User: The target is spore-associated protein A from Microtetraspora, and the site is a set of strands and neighbouring loops with a short helical stretch.

Target: MISSSAKRACVGTVLTMTAFAGVTAAAMPAQAAATSARSICGSGYTVQVNKVPVKTHYGDVYGYLYLLYNRGNGYNCVTVVKTKFVGKASYMTAALDVKGGRSHTDSGNFKKYAGPVRLEAAHKCVKYWATMFLPSSSPNSRNQSTVAYGGSLKTWKHCR

Starting minibinder: QNRFDVRPYELEKEGVIFFYRRDKKTGKLQQSYAFLINKNPPQEITDEEELERLFKLALEEYGEI

Co-folded model of the target and the binder:
């Protein structure tokens, strides 16, 4: 019997070299990120209410925060999709706060996205935010070179 | 599920971006990060007394106290 291991090893070596030289997922285009956000939030979340860059104060964009709406059930969904460091774990936060309603935060070490955070929000104001640390940074360290962030942080928004 | 809330606060008058991190199970502040954003490179604020001041300012400005 011919060994499957030899075929996998050869294919793996070639794919590794090709993937490293090719379209390795160190960066993700903005269109692919929007498609990912709709998939993450699920069927029915077809209305993009907002898209906010998650960026450092230097202007470096690490990903996008999406606020989506489901007309069928009146829910908002927040997700944060990485466009840099994809496949490397970053400490990330995706948060949604509904005025007079519920709030929820999804935080952790994620390779591709944070969220979804889904809350009933029809005709209610929201705040929402994201953070993303560098993959090399420990969220427990006091010494941080930068932290990317974005969202509607201070003012209640989308009060329809 | 996740143990920490991390929330950014833009403190425009101070030229600071402040990050609050609170352990959701205990309610205790675990780490705070703040940067002087008018510096190049940005300068992290590490003085505990200044971080406590910025925390109070952030909560007041955002109407959370």
């Amino acid at each position: 019997m011919i060994s499957s291991s030899a075929k996998r090893a050869c294919v793996g070596t070639v794919l590794t070299m090709t993937a490293f030289a090719g379209v390795t997922a160190a960066a993700m285009p903005a269109q692919a990120a929007a498609t990912s956000a709709r998939s993450i939030c699920g069927s029915g979340y077809t209305v993009q209410v907002n898209k906010v860059p998650v960026k450092t104060h230097y202007g470096d964009v690490y990903g996008y925060l999406y606020l989506l709406y489901n007309r069928g059930n009146g829910y908002n969904c927040v997700t944060v999709v990485k466009t840099k460091f994809v496949g490397k774990a970053s400490y990330m936060t995706a948060a949604l706060d509904v005025k007079g309603g519920r709030s929820h935060t999804d935080s952790g070490n994620f390779k591709k996205y944070a969220g979804p955070v889904r809350l009933e929000a029809a005709h209610k104001c929201v705040k929402y935010w994201a953070t993303m640390f560098l993959p090399s940074s420990s969220p427990n360290s006091r010494n941080q070179s930068t932290v990317a962030y974005g969202g509607s942080l201070k003012t209640w928004k989308h009060c329809r | 599920q996740n143990r920490f809330d991390v929330r950014p606060y833009e403190l425009e008058k101070e030229g600071v971006i402040f990050f609050y991190r609170r352990d959701k199970k205990t309610g205790k502040l675990q780490q705070s990060y703040a940067f002087l954003i008018n510096k190049n490179p940005p300068q992290e604020i590490t003085d505990e007394e200044e971080l406590e001041r910025l925390f109070k300012l952030a909560l007041e400005e955002y109407g959370e106290i």

How do they meet?

Expert: The 65-residue binder lays three strands against the site, while its helix reaches target Leu153 and Lys154. All structures and binding outcomes here are computed, and none is measured. Each step is compared with the reference, the best design so far.

User: Is binding preserved with tyrosine in place of Val6?

Expert: Preserved and improved, in the prediction. On the first strand, valine touches target Thr131 and Phe133. Tyrosine also reaches target Tyr91 and Pro139, and backbone hydrogen bonds form to target Thr93 and Trp129. The ring probably fills spare room. This becomes the reference.

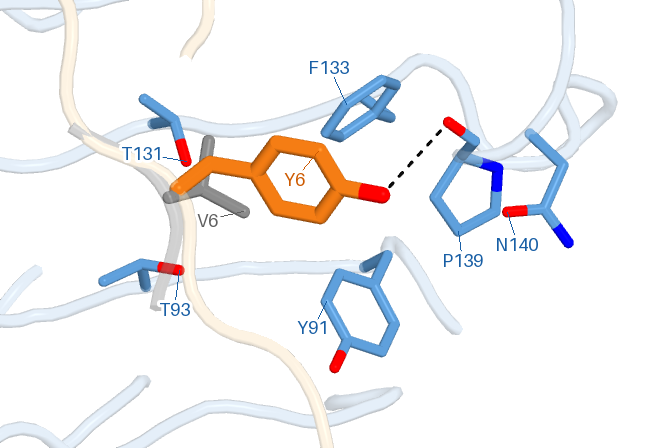
Tyrosine (orange) in place of Val6 (gray), with target residues in blue, including Tyr91, Thr131 and Phe133. Each close-up shows one of several predicted models, with close polar atoms joined by dashes; the discussion ignores those that don't recur across predictions.

User: Is arginine in place of Tyr62 favourable?

Expert: No, it is predicted to be very unfavourable. This helix tyrosine rests against target Leu153 and Lys154. Arginine trades that for a salt bridge to target Asp97, but sits near the similarly charged target Lys127. Lost packing may be the main cost.

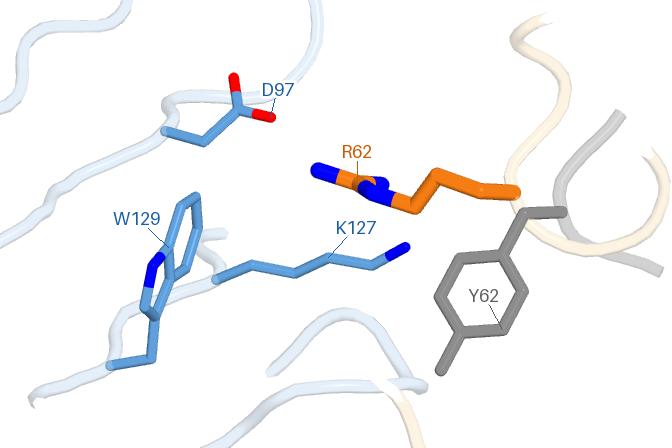
Arginine in place of Tyr62 near target Asp97 and Lys127, with the old binder overlaid on the new pose.

User: Would leucine in place of Phe35 be a step backward?

Expert: Yes, modelled binding worsens. From the third strand, phenylalanine covers target Asn143, Gln144 and Ser145. Leucine keeps only the last, suggesting that this patch suits a broad ring.

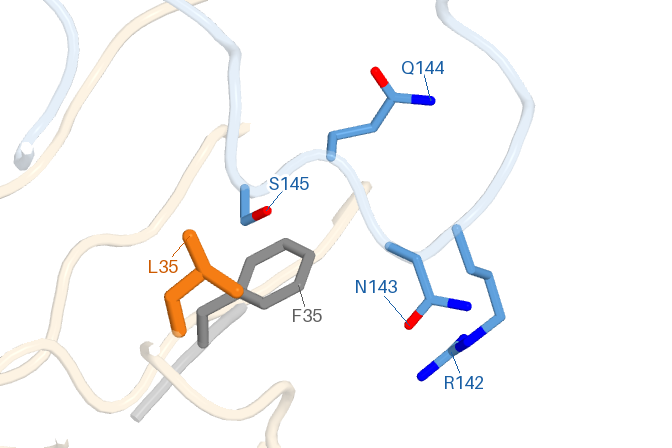
Leucine in place of Phe35, beside target Asn143, Gln144 and Ser145.

User: Should I worry about methionine in place of Tyr6, lysine in place of Arg22 and tryptophan in place of Lys39?

Expert: Yes, binding is predicted to worsen. Methionine loses the extra packing and backbone bonds that came with tyrosine. Binder positions 22 and 39, which only graze the target in the reference, now make no lasting contact. Position 6 is a plausible cause, though it is not isolated.

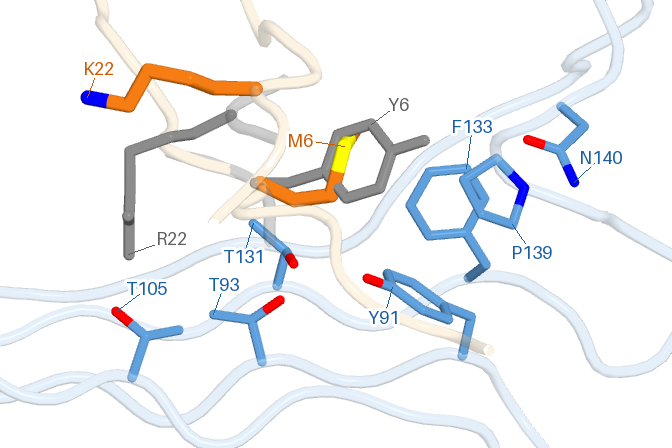
Methionine in place of Tyr6 and lysine in place of Arg22, with target Tyr91, Thr105 and Phe133.

User: Is binding better with alanine in place of Tyr20, phenylalanine in place of Tyr33 and tyrosine in place of Phe35?

Expert: Better, yes, as modelled. Binder Phe33 keeps target Gln144 and exchanges target Pro139 and Asn140 for the hydrophobic Phe133 and Val147. Binder Tyr35 adds hydrogen bonds to the target backbone at Gln144 and Ser145. Position 20 has no stable contact either way. Credit cannot be divided, and all three enter the reference.

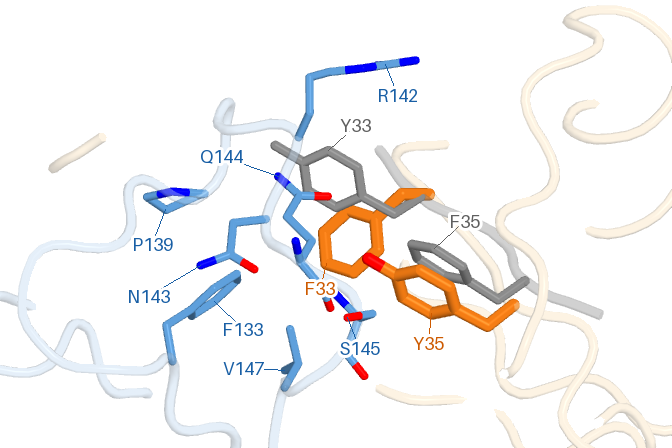
Phenylalanine in place of Tyr33 and tyrosine in place of Phe35, with target Phe133, Gln144, Ser145 and Val147.

User: Does binding survive serine in place of Phe33?

Expert: Yes, predicted binding is essentially preserved. The ring's packing disappears, but binder Arg3, Asp5 and Arg21 gain hydrogen bonds, which may compensate. The reference keeps phenylalanine.

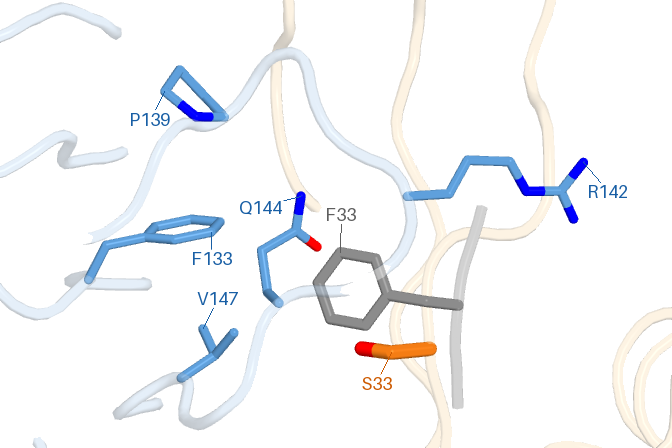
Serine in place of Phe33, near target Phe133, Arg142 and Val147.

User: Is leucine in place of Pro8 a favourable substitution?

Expert: No, it is computed to be strongly unfavourable. This first-strand proline nestles among target Trp129, Thr131, Tyr149 and Leu153. Leucine may fit poorly there, but the variant cannot be placed reliably, so its contacts are unknown.

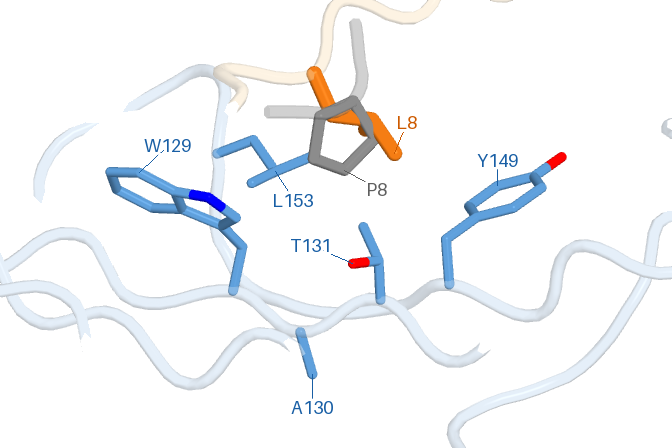
Leucine in place of Pro8, with target Trp129, Thr131, Tyr149 and Leu153.

User: Would arginine in place of Lys24 set the binder back?

Expert: No, the prediction is more like standing still. This loop lysine hydrogen-bonds to target Ser107, and arginine, also long and positive, bonds to that residue's backbone. Lysine stays.

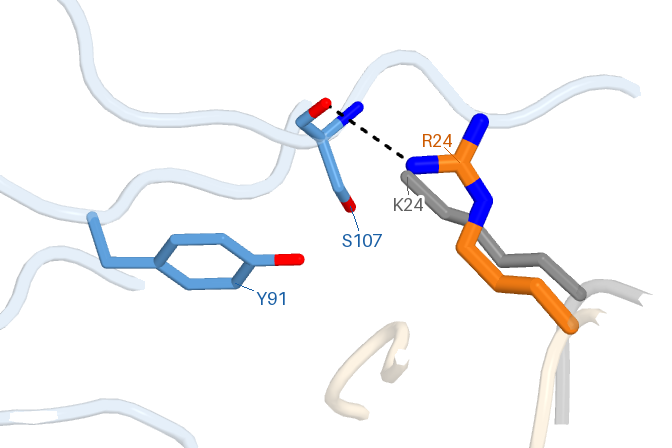
Arginine in place of Lys24, near target Tyr91 and Ser107.

User: I worry that glutamate in place of Tyr62 might wreck binding. Should I?

Expert: Yes, binding is predicted to worsen sharply. Glutamate forms a salt bridge with target Lys127 but gives up target Leu153 and Lys154. Both charges fare badly here, which suggests that the ring's packing matters more than an ion pair.

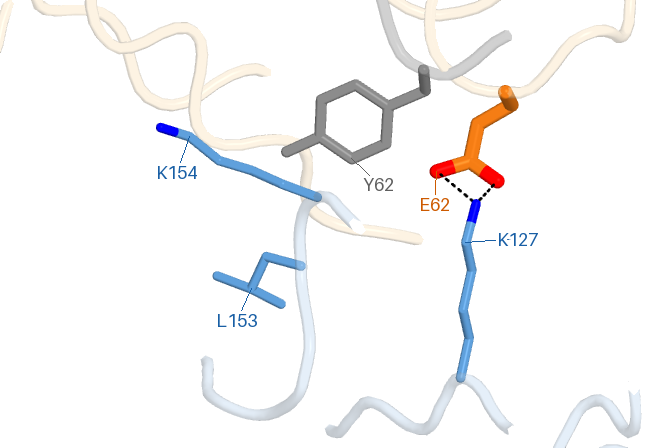
Glutamate in place of Tyr62, with target Lys127, Leu153 and Lys154.

User: Does binding improve with aspartate in place of Asn2, phenylalanine in place of Tyr6 and glutamine in place of Arg7?

Expert: No, it is predicted to be worse. Position 2 swaps a hydrogen bond to target Asn109 for contact with target Tyr91. Phenylalanine retains tyrosine's contacts, and glutamine removes a positive charge near target Lys127. These contacts do not clearly explain the decline.

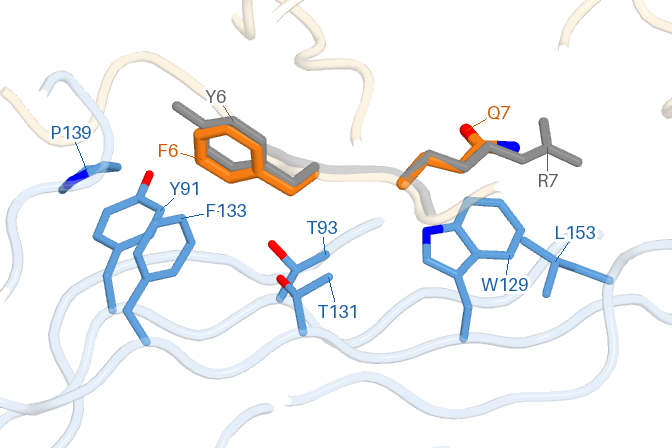
Phenylalanine in place of Tyr6 and glutamine in place of Arg7, with target Tyr91, Trp129 and Leu153.

User: Is binding preserved with serine in place of Asn2, asparagine in place of Asp5 and aspartate in place of Phe19?

Expert: No, predicted binding is greatly reduced, and no dependable arrangement emerges. In the reference, binder Asn2 bonds to target Asn109, binder Asp5 touches target Thr93 and Thr105, and binder Phe19 covers target Thr131, Val147 and Tyr149. A charge on that largely nonpolar last patch could be costly, but any of the three may contribute.

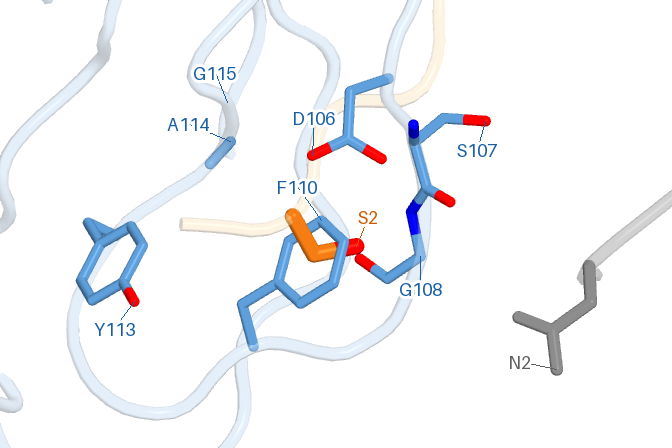
Serine in place of Asn2 near target Ser107 and Gly108, with the variant overlaid on the earlier pose.

User: Would you call arginine in place of Glu10 favourable?

Expert: Neutral, according to the prediction. This first-strand glutamate lies against target Tyr149 and Leu153, while arginine hydrogen-bonds to that tyrosine. Either charge seems tolerated, and glutamate stays.

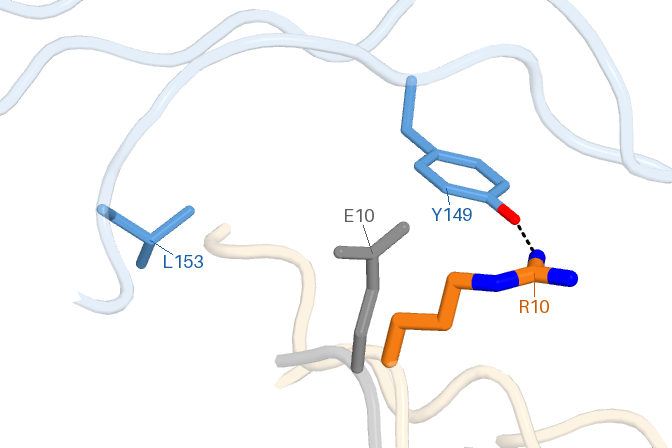
Arginine in place of Glu10, beside target Tyr149 and Leu153.

User: Would methionine in place of Ile17 be a step backward?

Expert: No, it is a large predicted step forward. Both side chains touch target Tyr149 from the second strand. Elsewhere, binder Ile37 gains a backbone bond to target Tyr58 and binder Glu44 meets target Gln144, while a few contacts lapse. Flexible, unbranched methionine may let the binder settle differently, though the contacts hardly explain so large a gain. This becomes the reference.

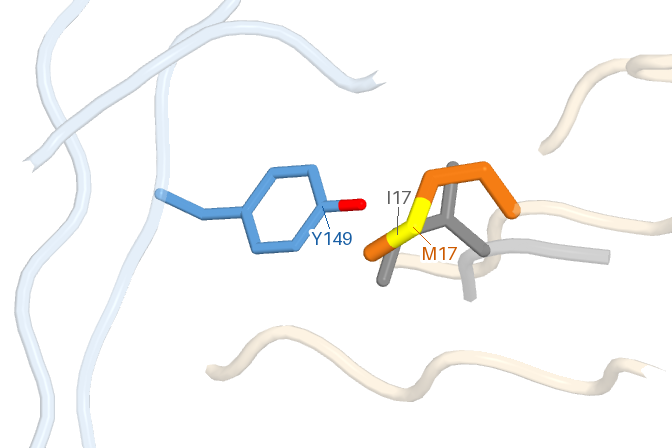
Methionine in place of Ile17, against target Tyr149.

User: On this reference, should I worry about serine in place of Phe33?

Expert: Yes, binding is expected to be far worse. Serine again loses the packing against target Phe133, Gln144 and Val147, and the new bond to target Tyr58 goes too. The same substitution is neutral without binder Met17, so the improved fit may depend on this ring.

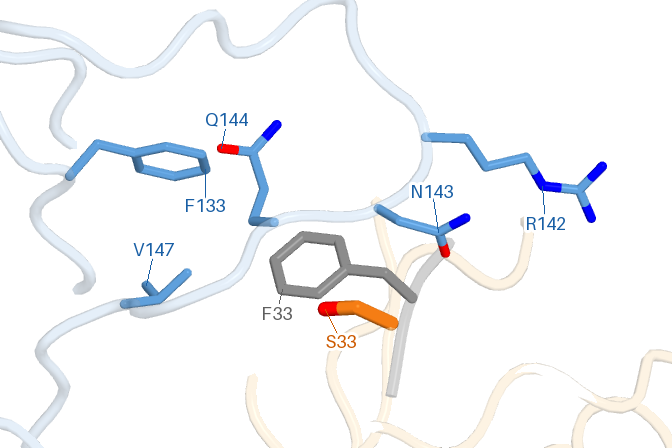
Serine in place of Phe33, with target Phe133, Gln144 and Val147.

User: Is binding better with tyrosine in place of Ile37, or not?

Expert: Not better, but about unchanged in the model. Both loop residues touch target His57 and make a backbone bond to target Tyr58, so the ring apparently adds little. Isoleucine stays.

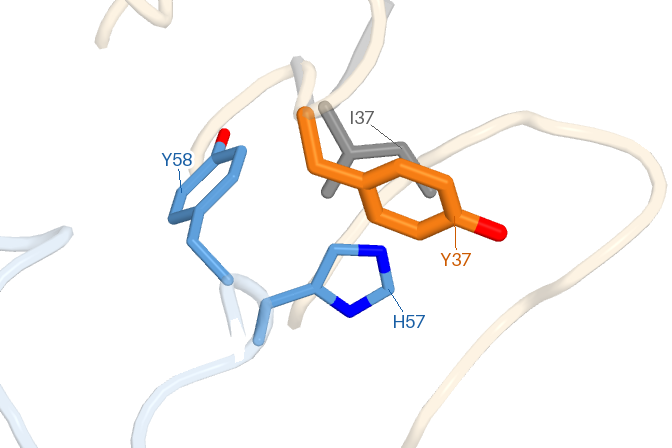
Tyrosine in place of Ile37, beside target His57 and Tyr58.

User: Is binding preserved with valine in place of Pro8?

Expert: No, predicted binding is reduced. Valine keeps only target Tyr149 of proline's partners, and binder Phe19 loses contact with target Thr131 and Tyr149. As with leucine, the likely loss is proline's compact shape or backbone restraint.

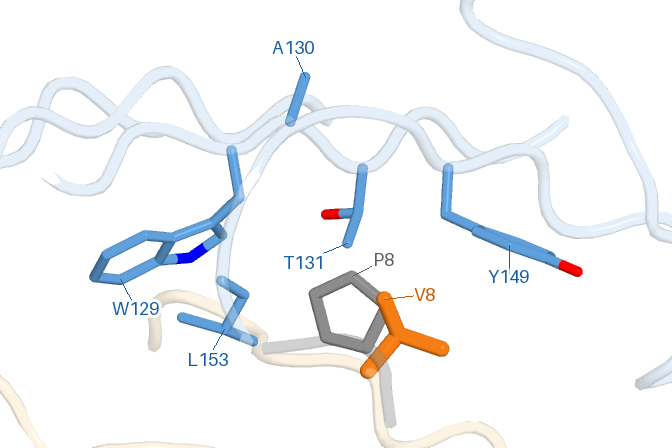
Valine in place of Pro8, with target Trp129, Thr131, Tyr149 and Leu153.

User: Which design is best overall?

Expert: The one carrying Tyr6, Met17, Ala20, Phe33 and Tyr35. It is predicted to bind far better than the start, with a confidently modelled interface.

Its sequence: QNRFDYRPYELEKEGVMFFARRDKKTGKLQQSFAYLINKNPPQEITDEEELERLFKLALEEYGEI

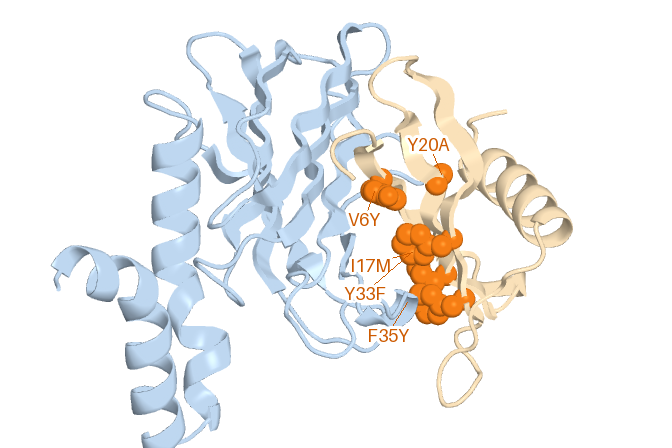
The final complex, with the target pale blue, the binder pale orange and the substituted side chains as orange spheres.

User: What does this target want from a binder?

Expert: The predictions favour aromatic and nonpolar packing across the target's strands. On the binder, that means tyrosine at 6 reaching target Tyr91 and Phe133, proline at 8 against target Trp129, and methionine at 17 and probably phenylalanine at 19 on target Tyr149. They also favour rings at binder positions 33 and 35 around target Gln144, and tyrosine at 62 on target Leu153 and Lys154.

Binder positions 10, 24 and 37 tolerate the substitutions tried. The predictions argue against replacing binder Pro8, giving up the rings at 33 or 35, or trading the packing at 62 for a salt bridge.